The target was an EthD domain-containing protein from an Actinomycetes bacterium. Its site comprised a helical surface, an adjoining acidic loop and a neighboring stretch of strand, faced by a helical minibinder of 75 residues. All structures and outcomes here were computed, and although plausible, none was checked by experiment.

Target sequence: MICFLSARRLKPGAFDDFRRAWEPERWPPEAIRAYHLSSPDDENLVVSFGLYEGGLADRERIRDGHGDDAGRLNRIADHVEETLLEGVFEVVEEVEPAGA

Starting binder: HELTPEERAELRAALEVKLPELEAAIEAGNMSDDVKESFADAVAAFEAGELKKALQYYKNVARFVIPGYDPNNFF

A model of the two together, with the target as the first chain:
């Protein structure tokens, strides 16, 4: 399982425009779930991540499965003041709480 | 964060080198219309003095053009 994650500070009031630009053209079959997280300490701070079946060796194929291109990245960037972190991560442990 | 005058001068000088290099790589690679149009937008931002925007557009294009490009690098 791998995770594509970005932590971004958006331009003031830009979440709805960011969310529309962020929407991928398609979802690859490996896609499990995606999240956008907000912060109570900074209303423009957004952490976005998606979880995918597969390993790090699959990351380029999985990324391409969204229809990503330079234009989409630029449209997202137009709503972003600063990118704090961007990366692909391997899920090294899943923790199941009791009763999950 | 806002650039100091020194940081702006350094970024402008770097982009004056990097944009022609990326252009040559795009032409040599016979890249897609998306890459070419997005590169033109990076140049337009640079010519308008929007240097942080131009840098971000450069990175977004470079990751599809330059093998092994790491968008987390400083430039």
């Amino acid at each position: 399982m791998i995770c594509f994650l970005s932590a971004r500070r958006l331009k003031p009031g830009a979440f709805d425009d960011f969310r529309r630009a962020w929407e991928p053209e398609r979802w690859p079959p490996e896609a499990i779930r995606a999240y956008h997280l907000s912060s109570p300490d900074d209303e423009n701070l957004v952490v976005s991540f998606g979880l995918y079946e597969g390993g790090l060796a699959d990351r380029e194929r999985i990324r391409d499965g969204h229809g990503d291109d330079a234009g989409r990245l630029n449209r997202i960037a137009d709503h972003v003041e600063e990118t704090l972190l961007e990366g692909v991560f391997e899920v090294v442990e899943e923790v199941e709480p009791a009763g999950a | 964060h806002e650039l100091t005058p020194e940081e702006r001068a350094e970024l402008r000088a770097a982009l004056e080198v990097k944009l022609p290099e990326l252009e040559a790589a795009i032409e040599a690679g016979n890249m897609s219309d998306d890459v070419k149009e997005s590169f033109a937008d990076a140049v337009a931002a640079f010519e308008a003095g929007e240097l942080k925007k131009a840098l971000q557009y450069y990175k977004n294009v470079a990751r599809f053009v330059i093998p092994g490009y790491d968008p987390n690098n400083f430039f």

In the first round, the Ser38Arg/Tyr57His variant was predicted to engage the target far less strongly than the starting design. Ser38, in the binder's second helix, had touched target Ala70 and hydrogen-bonded to the Gly71 backbone. Tyr57, in the third, had rested on target Asn74 and bonded to Asp78. Arginine may have been too bulky so near the backbone, but the model could not place the variant reliably.

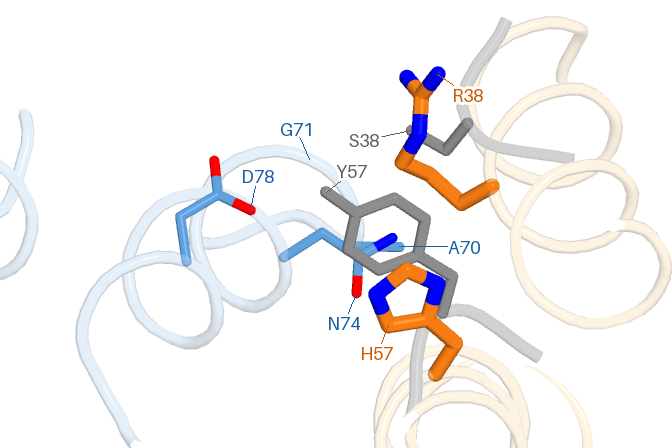
Ser38Arg/Tyr57His by target Ala70, Gly71, Asn74 and Asp78, with old side chains gray, new ones orange and target residues blue. In every panel, a dashed line is a polar contact in that particular model; the description keeps to bonds found in a majority of the models.

With Arg63Ile/Asn72Gln, the binder was predicted to hold the target more firmly, and this became the best design so far. The binder's Arg63, in the third helix, had formed a salt bridge with target Glu86 but lay near the target's own Arg63. Isoleucine packed against that arginine instead, plausibly relieving repulsion. In the binder's tail, Gln72 kept the hydrogen bond to the target's Glu86 backbone and also reached Leu85. Binder Phe64 and Pro71 gained packing on target Arg63 and Glu86, respectively. Either substitution could have supplied the benefit.

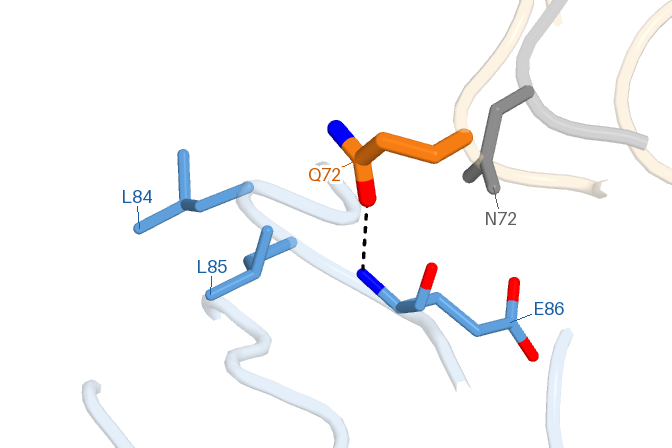
Asn72Gln by target Leu84, Leu85 and Glu86.

Asn60Tyr/Pro71Arg gave a far worse predicted binder than the best design so far. Asn60, in the third helix, had nestled against target Leu73, hydrogen-bonding to its backbone and to Asn74, while Pro71 had leaned on Glu86. Both replacements were much larger, and no dependable complex emerged.

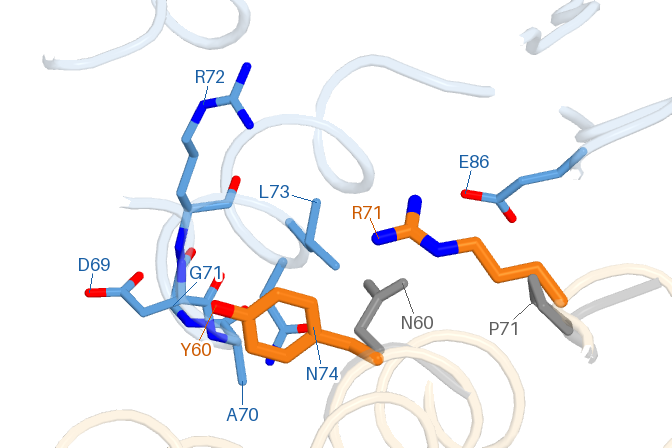
Asn60Tyr/Pro71Arg overlaid on the earlier pose, by target Leu73, Asn74 and Glu86.

Asp34Glu/Gln72Arg probably left the binder binding less tightly, according to the model. In the second helix, Glu34 kept aspartate's hydrogen bonds to the target's Ala70 and Gly71 backbone but no longer packed on Ala70. Arg72 lay against target Glu86, without glutamine's backbone bond or Leu85 contact. Binder Ser38 also lost its contacts and Phe64 left target Arg63, suggesting that the longer side chains disturbed a close fit.

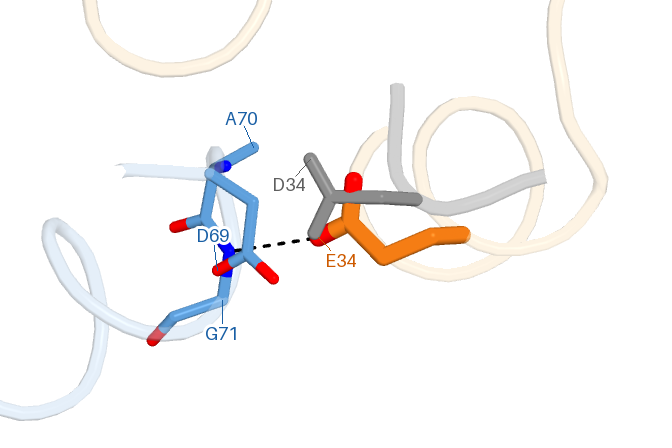
Asp34Glu by target Asp69, Ala70 and Gly71.

The Lys53Glu/Gln56Asn variant showed greatly reduced predicted binding. In the third helix, Lys53 had only grazed target Asp78, and Gln56 had hydrogen-bonded to Thr83. The variant had no trustworthy placement, so repulsion from Asp78 and an amide too short for Thr83 both remained possible causes.

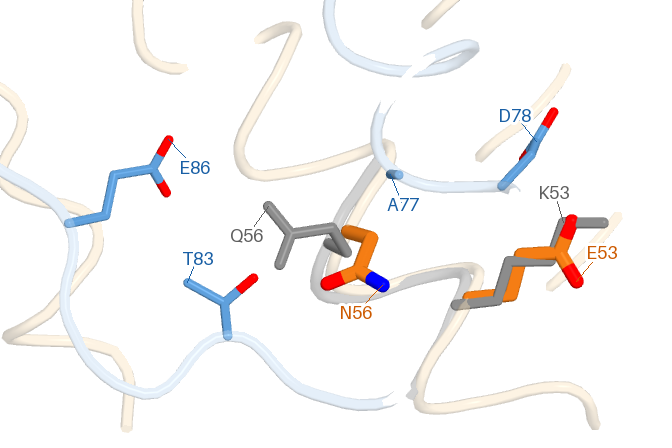
Lys53Glu/Gln56Asn overlaid on the earlier pose, by target Asp78 and Thr83.

The Tyr57Leu/Pro71Ala variant was expected to engage the target far less strongly than the best design so far. Leucine still touched target Asn74 but could not bond to Asp78, and alanine still touched Glu86. The binder shifted, and its Gln72 left target Leu85. Losing the aromatic ring or the proline's rigidity may have unsettled the fit.

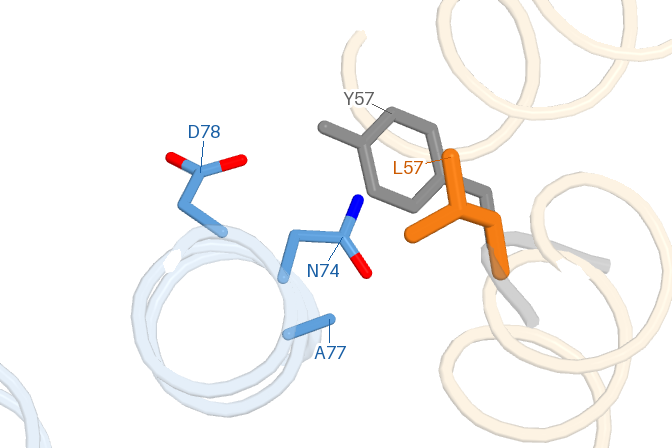
Tyr57Leu by target Asn74, Ala77 and Asp78.

With Phe64Met, the modelled binder held the target less firmly. Phe64, in the third helix, had spanned target Arg63, Asp68, Asp69, Ala70 and Leu73. Methionine kept these contacts except Arg63, and binder Asp34 lost its packing on target Ala70. A broad, rigid ring apparently filled this patch better than a flexible chain.

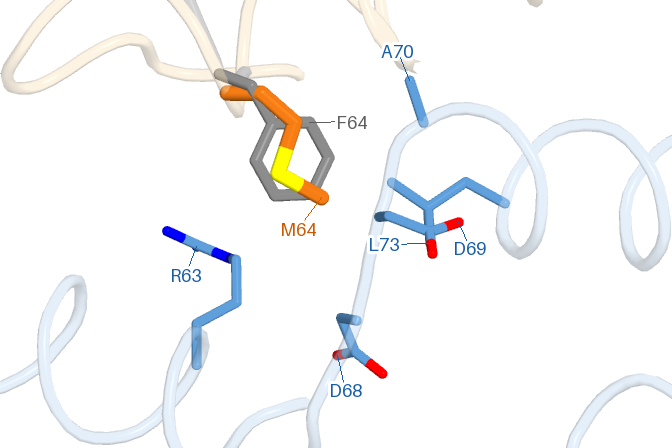
Phe64Met by target Arg63, Asp68, Asp69, Ala70 and Leu73.

Gln56Asn/Phe64Gly made a far worse binder in the prediction. It shortened the side chain that had reached target Thr83 and removed the ring lying between target Arg63 and Leu73. Glycine also tends to destabilize helices. No convincing arrangement was found, and the two effects could not be separated.

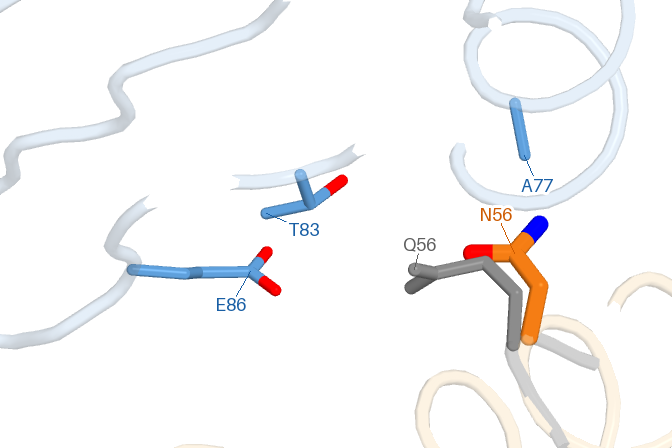
Gln56Asn overlaid on the earlier pose, by target Ala77, Thr83 and Glu86.

Asn60Leu was predicted to leave the binder binding far less tightly. Leucine resembles asparagine in size but cannot make its hydrogen bonds to the target's Leu73 backbone and Asn74. This substitution alone cost the binder a well-defined position, which suggested that those bonds anchored the interface.

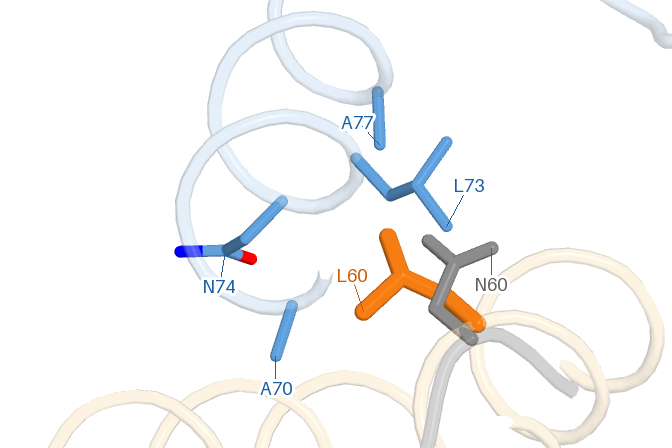
Asn60Leu by target Ala70, Leu73, Asn74 and Ala77.

The Tyr57Asn variant showed reduced binding in the model. Asparagine hydrogen-bonded to target Asn74, replacing tyrosine's packing there and its bond to Asp78. A small polar contact seemed a poor exchange for the large aromatic side chain.

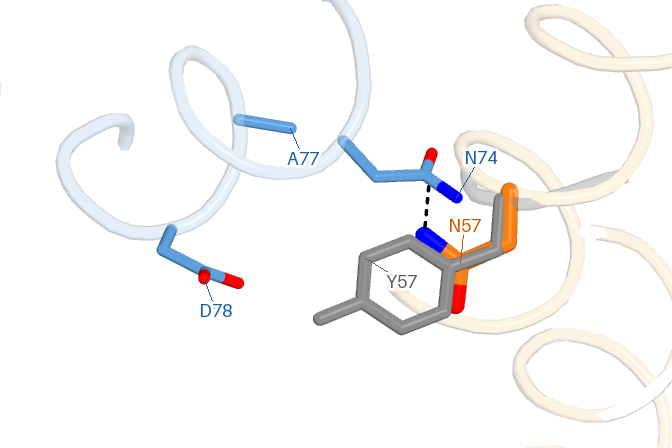
Tyr57Asn by target Asn74, Ala77 and Asp78.

The Asp34Arg/Pro71Arg variant was computed to engage the target less strongly than the best design so far. Arg34 turned a like-charge pairing with target Asp69 into a salt bridge but gave up the backbone bonds to Ala70 and Gly71. Arg71 left target Glu86 for the similarly charged Arg63. The binder moved, pulling its Ile63 and Phe64 off that arginine and its Gln72 off Leu85. The salt bridge evidently did not make up for these changes.

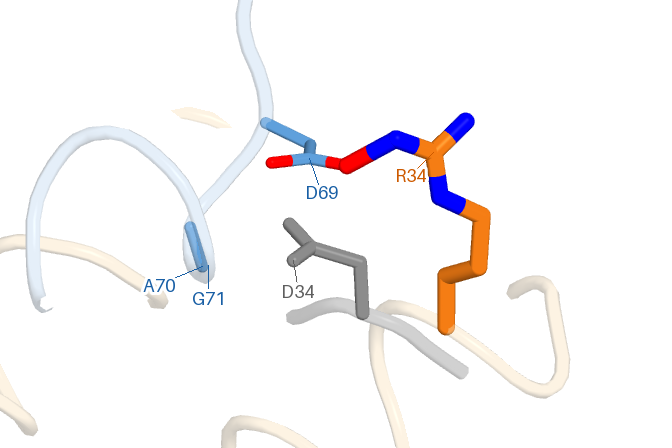
Asp34Arg by target Asp69, Ala70 and Gly71.

With Lys53Arg/Asn60Glu, the binder was expected to hold the target far less firmly. Arginine preserved the positive charge near target Asp78, whereas glutamate added length and charge beside Leu73 and Asn74 and could not donate hydrogen bonds. Position 60 was the likelier cause, though the bound arrangement was too uncertain to tell.

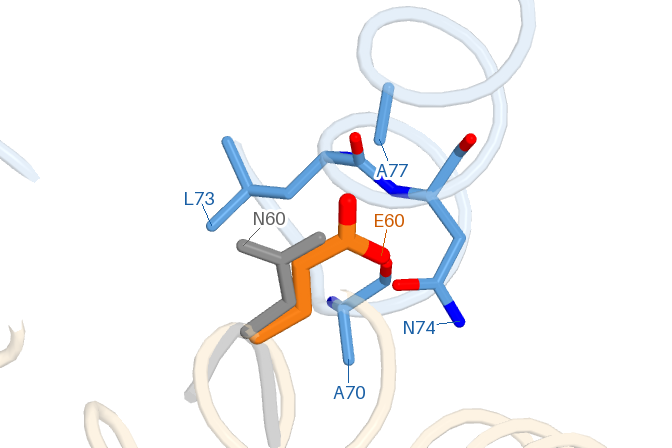
Asn60Glu overlaid on the earlier pose, by target Leu73 and Asn74.

Asn60Ile/Phe64His yielded a far worse predicted binder. It removed the amide that had bonded to target Leu73 and Asn74, and put a smaller, more polar ring on the neighboring patch. The model settled on no credible complex, as with every earlier replacement of binder Asn60.

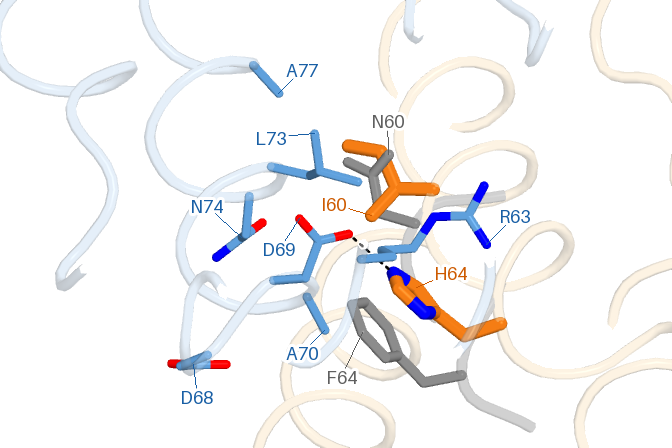
Asn60Ile/Phe64His by target Arg63, Ala70, Leu73 and Asn74.

Asp34Tyr probably left the binder binding far less tightly, going by the prediction. Tyrosine removed the negative charge near target Asp69, but also the compact carboxylate that had bonded to the Ala70 and Gly71 backbone. The variant could not be positioned with confidence. Together with the glutamate and arginine variants, this suggested that a short hydrogen-bond acceptor mattered more here than avoiding like charges.

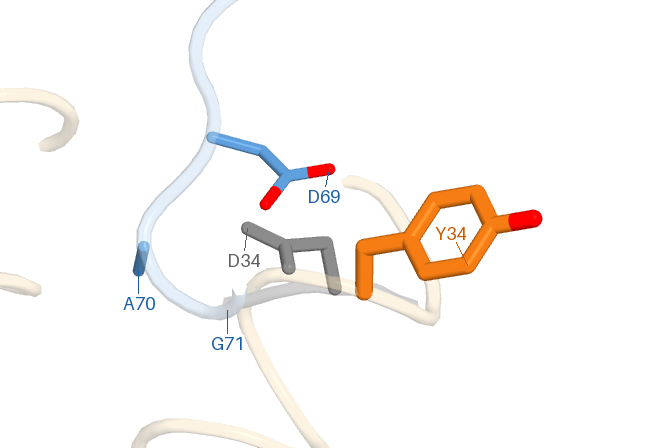
Asp34Tyr by target Asp69, Ala70 and Gly71.

The Tyr57Phe variant showed essentially unchanged predicted binding and was not carried forward. Phenylalanine lost the bond to target Asp78 but stayed on Asn74 and added packing on Ala77, while binder Gln56 gained a hydrogen bond to target Glu86. The ring thus appeared more important than the hydroxyl.

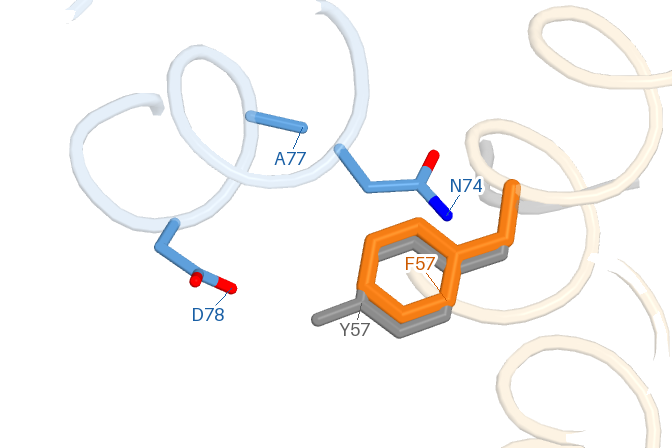
Tyr57Phe by target Asn74, Ala77 and Asp78.

The Asp41Glu variant was predicted to engage the target more strongly and became the best design so far. Asp41, in the second helix, had made no lasting contact. Glutamate formed a salt bridge with target Arg75, presumably because its extra methylene brought the same charge within reach. Binder Gln56 also gained a hydrogen bond to target Glu86.

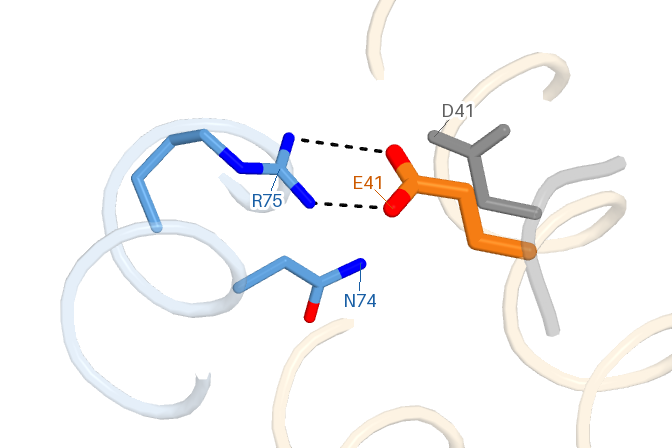
Asp41Glu by target Asn74 and Arg75.

With His1Ser/Leu55Lys, the modelled binder held the target more firmly, and both substitutions were kept. At the N-terminus, serine made the same hydrogen bond to target Glu82 through its backbone as histidine had. Position 55, in the third helix, had no persistent target contact before or after. Nearby, binder Lys59 gained a salt bridge with target Glu86, but the substituted residues' own contacts did not explain the improvement.

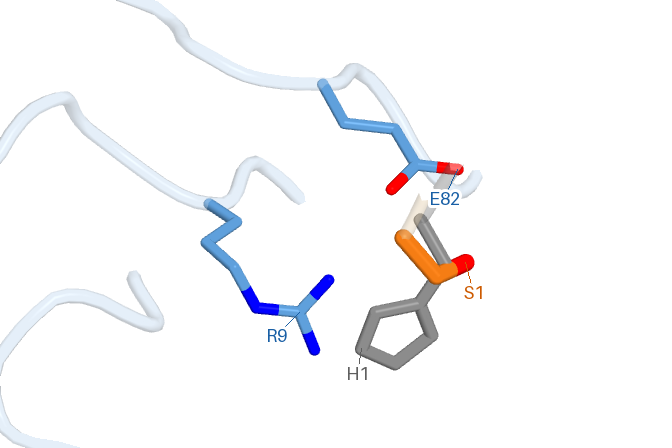
His1Ser by target Arg9 and Glu82.

The best design overall carried His1Ser/Asp41Glu/Leu55Lys/Arg63Ile/Asn72Gln. It was predicted to bind far better than the starting design, with a confidently modelled interface.

Final binder: SELTPEERAELRAALEVKLPELEAAIEAGNMSDDVKESFAEAVAAFEAGELKKAKQYYKNVAIFVIPGYDPQNFF

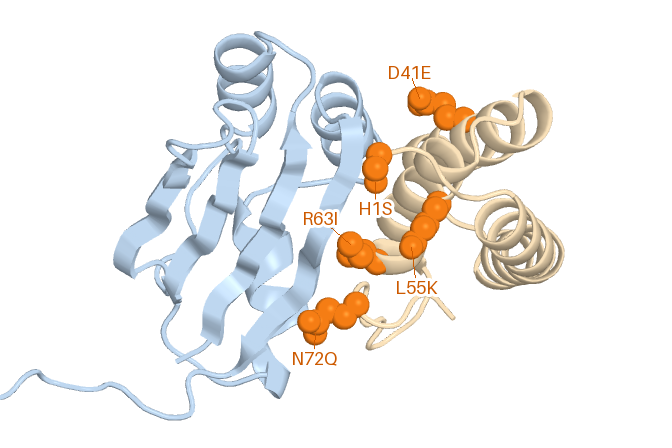
The final complex, with the target pale blue, the binder pale orange and side chains differing from the start as orange spheres.

The predictions favored a core of short hydrogen-bonding side chains and aromatic rings. On the binder, that meant Asn60 against target Leu73 and Asn74, and Asp34, supported by Ser38, against the backbone around Ala70 and Gly71. It also meant phenylalanine at binder position 64, spanning target Arg63 to Leu73, and tyrosine or phenylalanine at 57, over target Asn74.

Around this core, the predictions favored a glutamate at binder position 41, long enough to reach target Arg75. Binder Ile63 against target Arg63 and Gln72 against target Leu85 were supported only as a pair, as were Ser1 and Lys55. Binder Gln56, Lys59 and Pro71 covered the strand at target Thr83 and Glu86, though none was tested alone. The models argued against replacing binder Asn60 or Asp34, giving up either aromatic ring and, more tentatively, placing positive charge beside target Arg63.